Tuning a nanobody against glutaredoxin

The target is a glutaredoxin from Gammaproteobacteria: MSEIIIYAKDYCPYCKTAKALMKSLNWQFHEIDVTHNATAFAEMVSLSQRKTVPQIFIKGEHIGGCDDFKAYLKQRGALSVSGDE

The starting binder, a nanobody numbered sequentially along its chain, is: QVQLQESGGGLVQAGGSLRLSCAASGSIISDYAVDWDRQAPGKQRELVATINDDGLIAYADSVKGRFTISRDNAKNTVYLQMNSLKPEDTAVYYCNASEDDPDHGEYTYWGQGTQVTVSS

The two are predicted to dock like this:
Amino acid sequence: MSEIIIYAKDYCPYCKTAKALMKSLNWQFHEIDVTHNATAFAEMVSLSQRKTVPQIFIKGEHIGGCDDFKAYLKQRGALSVSGDE
Amino acid sequence: QVQLQESGGGLVQAGGSLRLSCAASGSIISDYAVDWDRQAPGKQRELVATINDDGLIAYADSVKGRFTISRDNAKNTVYLQMNSLKPEDTAVYYCNASEDDPDHGEYTYWGQGTQVTVSS
Repeated sequence: MSEIIIYAKDYCPYCKTAKALMKSLNWQFHEIDVTHNATAFAEMVSLSQRKTVPQIFIKGEHIGGCDDFKAYLKQRGALSVSGDE
Repeated sequence: QVQLQESGGGLVQAGGSLRLSCAASGSIISDYAVDWDRQAPGKQRELVATINDDGLIAYADSVKGRFTISRDNAKNTVYLQMNSLKPEDTAVYYCNASEDDPDHGEYTYWGQGTQVTVSS
């Protein structure tokens, strides 16, 4: 299984979209909620150099936000649900 | 859309202090995550400090304990208090504001920058 970490806020619709994609693929992920967690927020900023959510890491590599994650999946064929395989 | 105007830069001796201001108009600044970034000549732009819409704060390691970011909602302004300044802090400082989603936040709003020069 891939190690997937998502930094998120509980009210963020793009965070919900990214998590729903992960769930639809049966991918395991670790969610770090930064909404009220200053330490987690500072960690996200340090690792991503970004101040917004979501921020997604796969096997330690910073993938980015929700659109970056969709592009990542498309490159690997994981979003090709209508694909024949 | 939000407009940002930085002020407070200038020339200061090492060990001195400056306070930068990022005054916002057109929107309420507390609805945004706000950075102070800096860029020295020939260097990449780097994040210095941030305060998000929930009031959470983060700093670059190079400025921890010396710089303080804050927000005054009544003045619609974000500040960067810079103490114990070093020549290495010399740069153009920019504020920027963005929404909580990098994909949606393609609209990051930037100020024009303010020069900070720290003499030895």

All structures and binding effects described here are computed, not measured.

In the first mutant, Leu56→Lys/Asp101→Leu renders the binder less sticky toward the target in the prediction. CDR2's Leu56 originally packs against target Ala38 and Phe41, while CDR3's Asp101 lies against target Tyr14 and shares a backbone hydrogen bond with target Val53. The mutant cannot be placed reliably, and either mutation could be responsible.

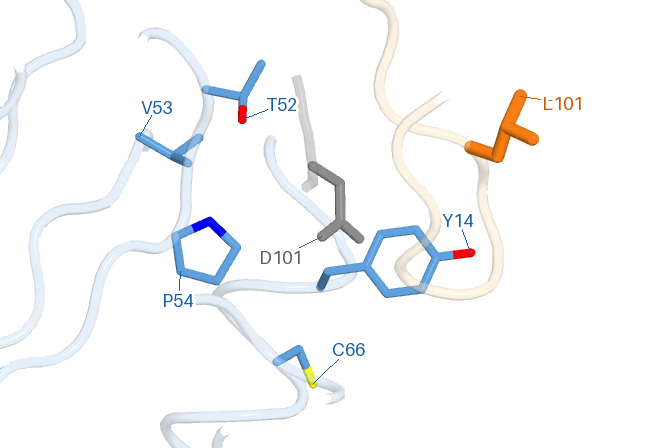
Asp101→Leu is overlaid on the earlier pose near target Tyr14 and Val53, with the old side chain gray, the new one orange and target residues blue. Only one of the repeated predictions is pictured each time, with dashes for its possible hydrogen bonds; the description keeps to bonds found in a majority of the models.

The starting binder is next changed by Ala33→Trp, and predicted binding is impaired. Ala33, in CDR1, rests against target Lys51. With tryptophan no dependable pose emerges, perhaps because the indole is too bulky for this spot.

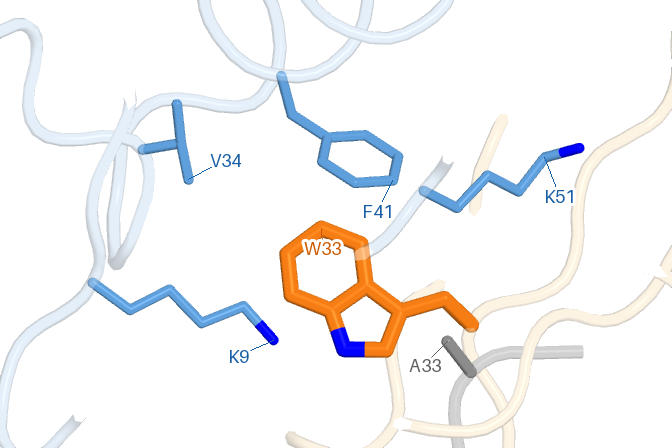
Ala33→Trp is shown with target Phe41 and Lys51.

Leu56→Thr weakens predicted binding and leaves the pose uncertain. Shorter and more polar than leucine, threonine probably covers target Ala38 and Phe41 less well.

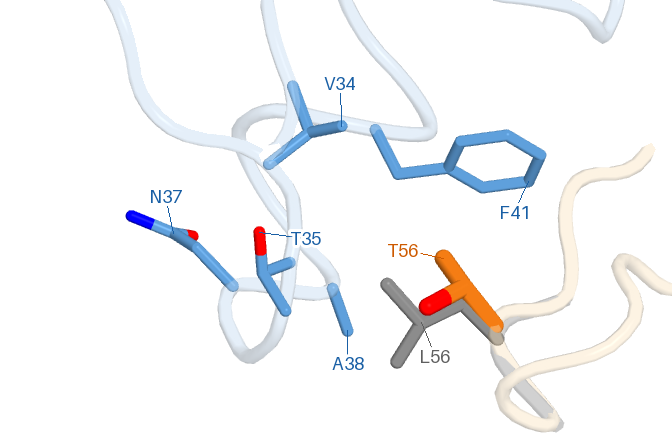
Leu56→Thr is overlaid on the earlier pose near target Ala38 and Phe41.

Ala58→Ile is predicted to disfavor complex formation. This CDR2 alanine sits against Phe41, Ala42 and Val45 on a target helix. Isoleucine suits that nonpolar chemistry, yet gives no reliable pose; branching at its β-carbon may crowd the helix.

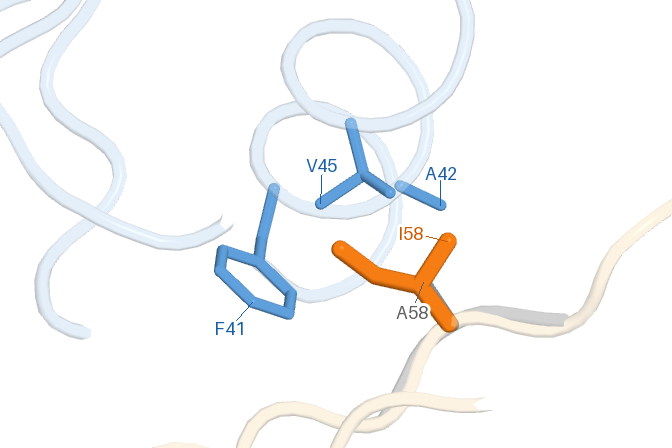
Ala58→Ile is overlaid on the earlier pose near target Phe41, Ala42 and Val45.

In the Ser98→Ala mutant, predicted recognition of the target is better. Serine at this CDR3 position hydrogen-bonds to target Lys51, whereas alanine only grazes target Lys51 and Thr52. Binder Pro102 now packs against target Tyr14, so a shift of the loop may outweigh the lost bond. This becomes the best design so far.

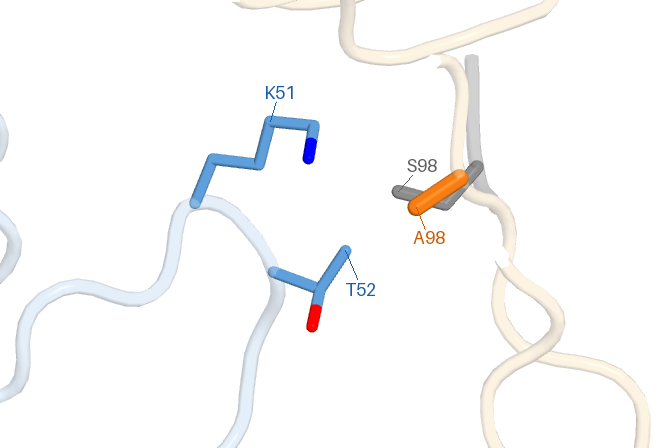
Ser98→Ala is shown with target Lys51 and Thr52.

Added to that design, Pro102→Arg makes the modelled binder stickier. Arginine keeps proline's packing against target Tyr14, hydrogen-bonds to it and forms a salt bridge with target Asp67, a plausible reward for its length and positive charge. Binder Asp103 also takes over from binder Glu106 in bonding to and packing against target Thr52. The mutation is kept.

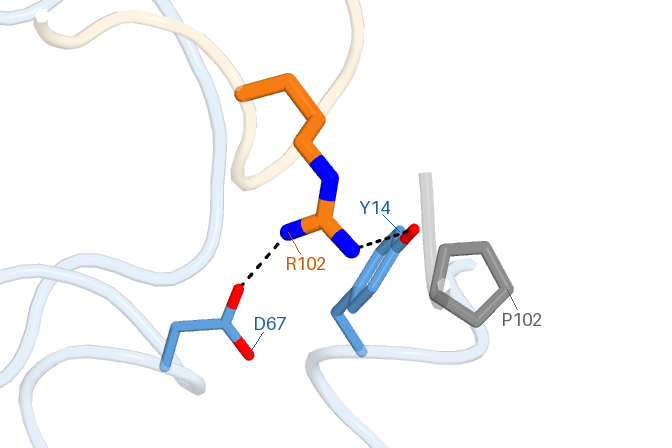
Pro102→Arg is shown with target Tyr14 and Asp67, the old binder overlaid on the new pose.

The binder is then changed by Leu56→Phe/His104→Ile, and a large impairment of binding is predicted. Leu56 has been covering target Ala38 and Phe41, and CDR3's His104 lying against target Arg50. The mutant has no trustworthy pose, so the two effects cannot be separated.

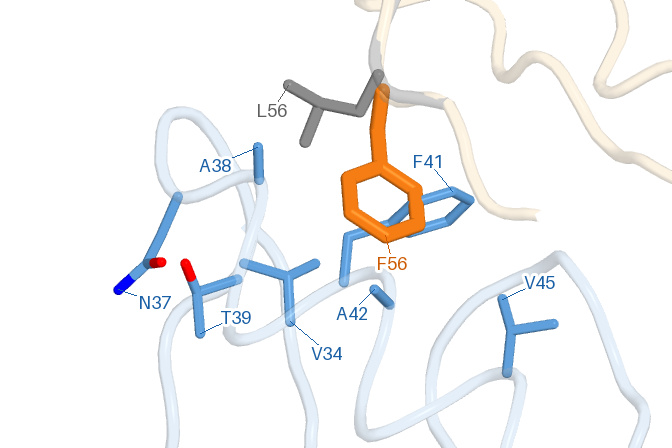
Leu56→Phe is overlaid on the earlier pose near target Ala38 and Phe41.

Ala58→Thr greatly weakens predicted binding, and the complex cannot be modelled with confidence. Like isoleucine, threonine is β-branched and may fit poorly where alanine meets target Phe41, Ala42 and Val45. It also brings a hydroxyl to a nonpolar surface.

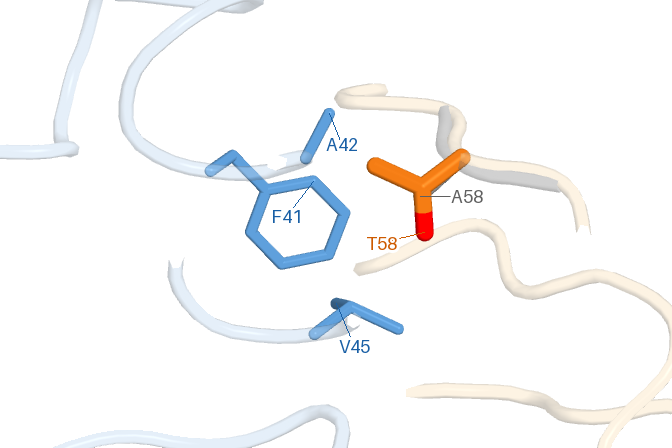
Ala58→Thr is overlaid on the earlier pose near target Phe41, Ala42 and Val45.

Glu99→Ser is expected to strongly disfavor complex formation. This CDR3 glutamate only brushes target Thr52, yet without it the pose becomes uncertain. Direct contacts do not explain so large an effect.

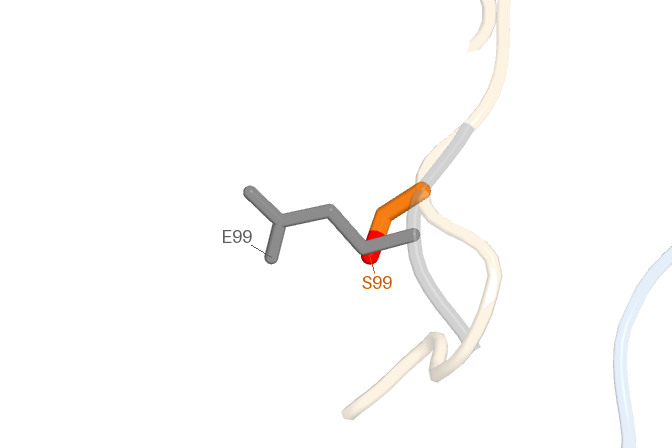
Glu99→Ser is shown with no target residue close enough to draw.

In the Asp100→Tyr mutant, predicted recognition is much poorer. CDR3's Asp100 forms a salt bridge with target Lys9 and packs against target Val53. Tyrosine yields no reliable pose, presumably because it removes the complementary charge and needs more room.

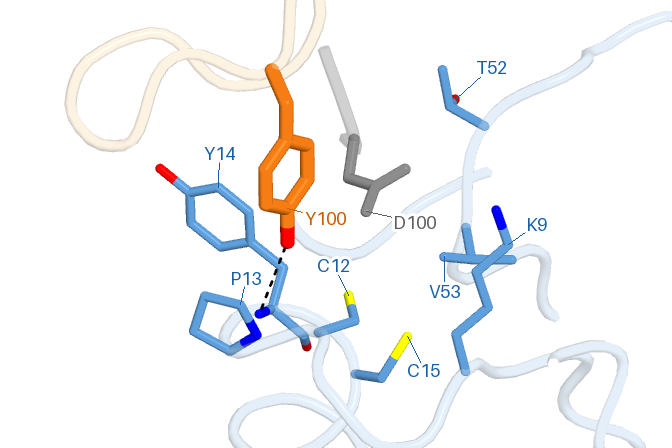
Asp100→Tyr is shown with target Lys9, Cys12 and Val53.

Asp103→Tyr renders the modelled binder far less sticky. The CDR3 aspartate packs against target Arg50 and Thr52, and hydrogen-bonds to the Thr52 side chain and the backbone of target Lys51 and Thr52. Tyrosine merely skims target Asp67 and Lys70, and binder Asp101 loses its packing on target Tyr14. The compact carboxylate appears to anchor the loop.

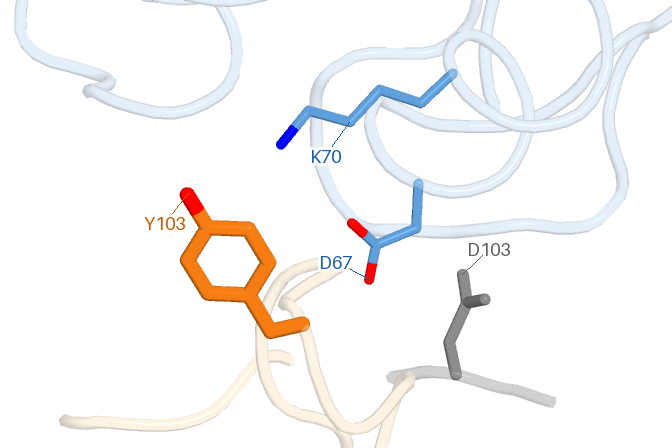
Asp103→Tyr is shown with target Asp67 and Lys70, the old binder overlaid on the new pose.

The binder is next changed by Thr50→Val, and predicted binding is enhanced. Both side chains at this CDR2 position pack against target Phe41, Val45 and Lys51. Valine swaps a hydroxyl for a methyl while keeping the shape, which probably suits these largely nonpolar surroundings. This is now the best design so far.

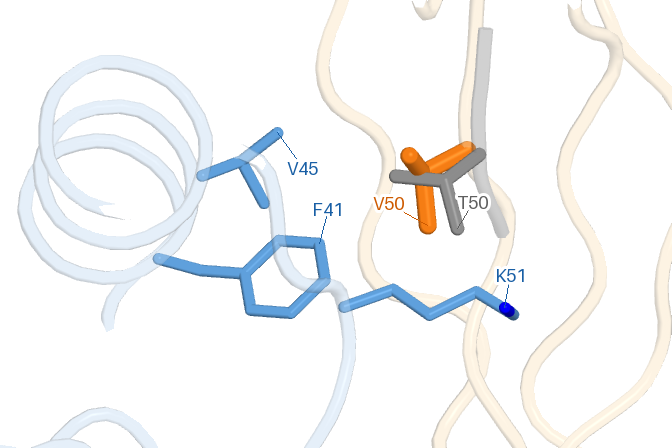
Thr50→Val is shown with target Phe41, Val45 and Lys51.

Leu56→Thr, made on this newer background, greatly weakens predicted binding. Threonine still touches target Ala38 and Phe41, but binder Asp54 loses its salt bridge to target Lys9. The smaller side chain may seat CDR2 less securely.

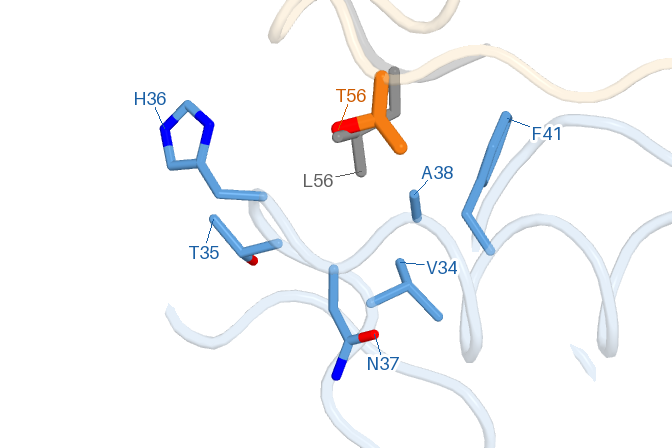
Leu56→Thr is shown with target Ala38 and Phe41.

Asn52→Thr is predicted to strongly disfavor complex formation. Both side chains pack against target Phe41, but binder Asp53 loses its salt bridge to target Lys9, and binder Asp101 loses its backbone bond to target Val53 and its packing on target Pro54. This CDR2 asparagine may help position both loops.

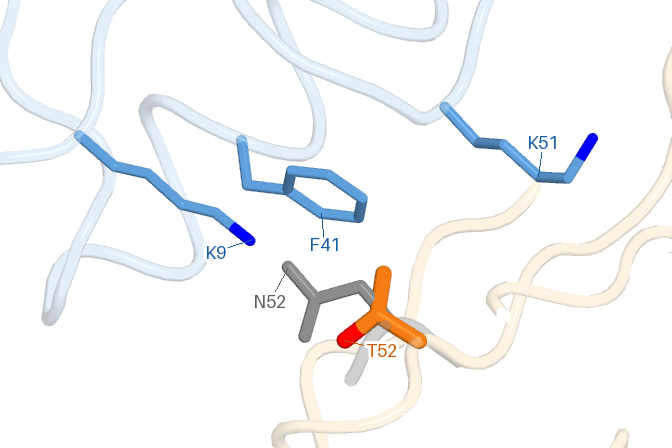
Asn52→Thr is shown with target Lys9, Phe41 and Lys51.

In the Asn52→Asp/Glu99→Arg mutant, computed recognition is much poorer. Binder Asp52 stays against target Phe41 and gains a salt bridge to target Lys9, while Arg99, like glutamate, hardly reaches target Thr52. However, binder Asp101 loses its backbone bond to target Val53, and binder Arg102 its packing on target Tyr14. Whichever mutation is responsible, the new salt bridge does not compensate.

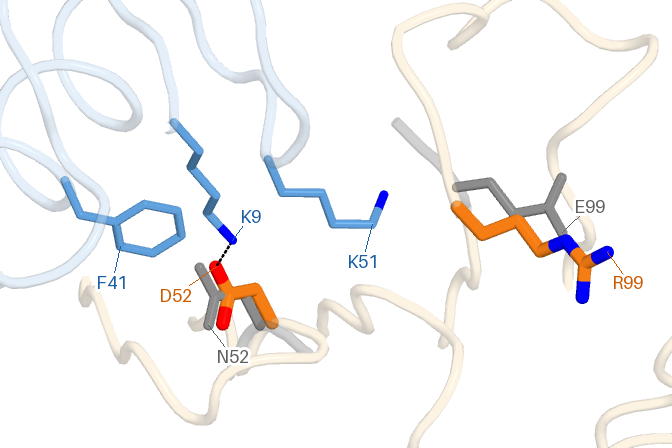
Asn52→Asp/Glu99→Arg is shown with target Lys9, Phe41 and Lys51.

Ala58→Tyr renders the binder stickier in the prediction. Tyrosine keeps alanine's contacts with target Ala42 and Val45, trading Phe41 for Ser46, while the binder's framework Leu47 shifts from target Val45 to Gln49. Unlike isoleucine and threonine, tried on earlier backgrounds, tyrosine is unbranched at the β-carbon, which may let its ring lie along the helix. It joins the best design so far.

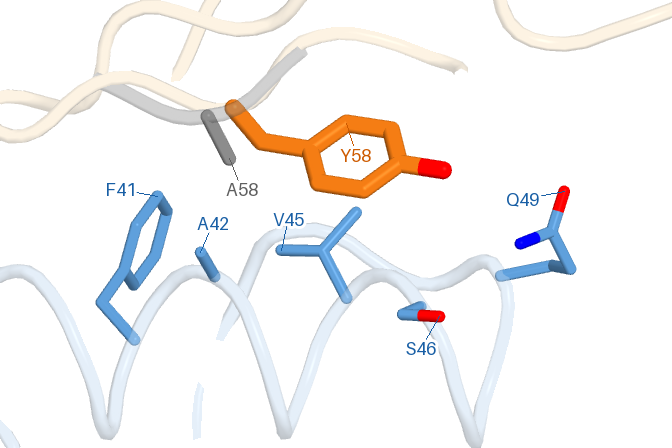
Ala58→Tyr is shown with target Ala42, Val45 and Ser46.

The binder is then changed by Glu99→Tyr, and predicted binding suffers. Tyrosine also just grazes target Thr52, but its neighbors rearrange. The backbone bond to target Val53 passes from binder Asp101 to Asp100, Asp101 leaves target Tyr14 and Pro54 for Cys12, and binder Asp103 meets Tyr14. Glu99 may therefore act indirectly, by shaping CDR3.

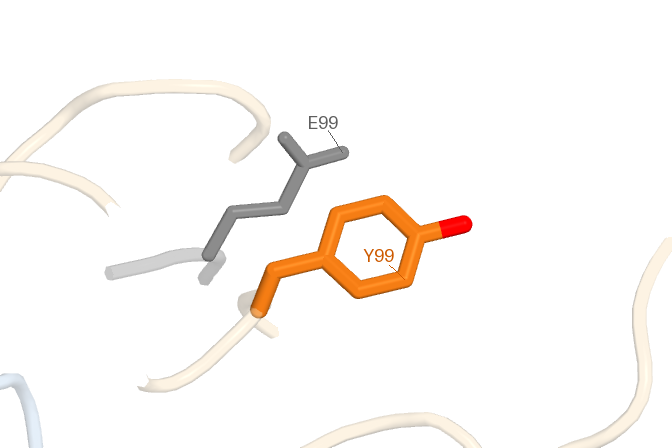
Glu99→Tyr is shown with no target residue close enough to draw.

Ala33→Thr/Asp35→Ser strengthens predicted binding. In CDR1, Thr33 keeps alanine's packing on target Lys51 and also reaches target Thr52. Ser35 still packs against Lys51, with a hydrogen bond replacing aspartate's salt bridge. Binder Asn96 gains a backbone hydrogen bond to that lysine, while binder Asp54 loses its salt bridge to target Lys9. Small polar residues may cradle Lys51 better, though neither mutation can be credited alone. Both are kept.

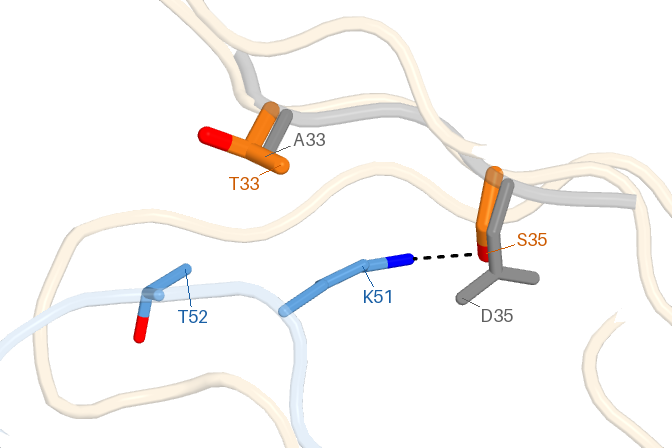
Ala33→Thr/Asp35→Ser is shown with target Lys51 and Thr52.

Asp103→Phe is expected to strongly disfavor complex formation. The aspartate by now has a salt bridge to target Arg50 besides its hydrogen bonds to target Lys51 and Thr52; phenylalanine makes no lasting contact. Binder Asp54 regains its bridge to target Lys9, but binder Thr33 and Asp101 lose interactions with Thr52, and binder Asn96 its backbone bond to Lys51. As with tyrosine, a ring seems unable to replace the carboxylate.

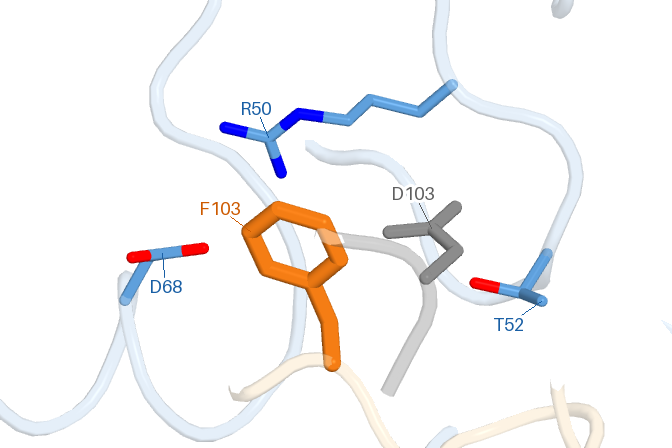
Asp103→Phe is shown with target Arg50, Thr52 and Asp68, the old binder overlaid on the new pose.

The best design overall carries Ala33→Thr/Asp35→Ser/Thr50→Val/Ala58→Tyr/Ser98→Ala/Pro102→Arg. Its interface is modelled with confidence, and its predicted binding is far better than that of the starting binder.

The final sequence is: QVQLQESGGGLVQAGGSLRLSCAASGSIISDYTVSWDRQAPGKQRELVAVINDDGLIYYADSVKGRFTISRDNAKNTVYLQMNSLKPEDTAVYYCNAAEDDRDHGEYTYWGQGTQVTVSS

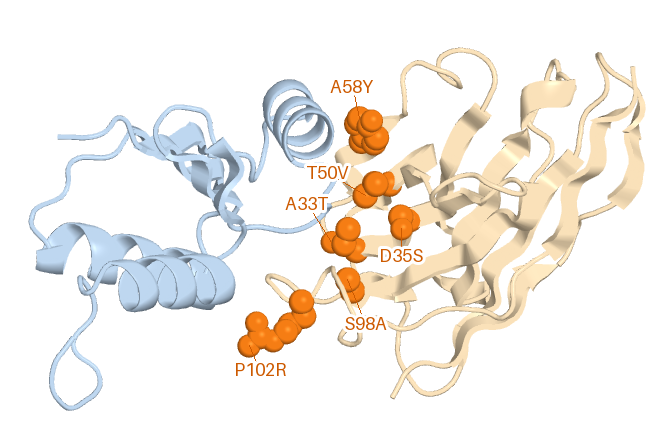
The final complex shows the target in pale blue and the binder in pale orange, with side chains that differ from the start as orange spheres.

Against the target helix running from Ala38 to Ser46, the predictions favor nonpolar packing from binder Val50, Leu56 and Tyr58, with Asn52 retained beside target Phe41. Around target Lys51 they favor small polar side chains, the binder's Thr33 and Ser35 as a pair alongside Asn96, with alanine at binder position 98.

Elsewhere the predictions favor complementary charges and hydrogen bonds. Binder Asp53 and Asp100 pair with target Lys9, Arg102 spans target Tyr14 and Asp67, and Asp103 grips target Arg50 through Thr52, with binder His104 also on Arg50. Binder Asp101 bonds to the backbone of target Val53, Cys66 and Asp67. Glu99 is worth keeping despite its slight contact. The choices to avoid in the binder are aromatic rings at 33, 100 and 103, threonine at 52 or 56, and β-branched side chains at 58.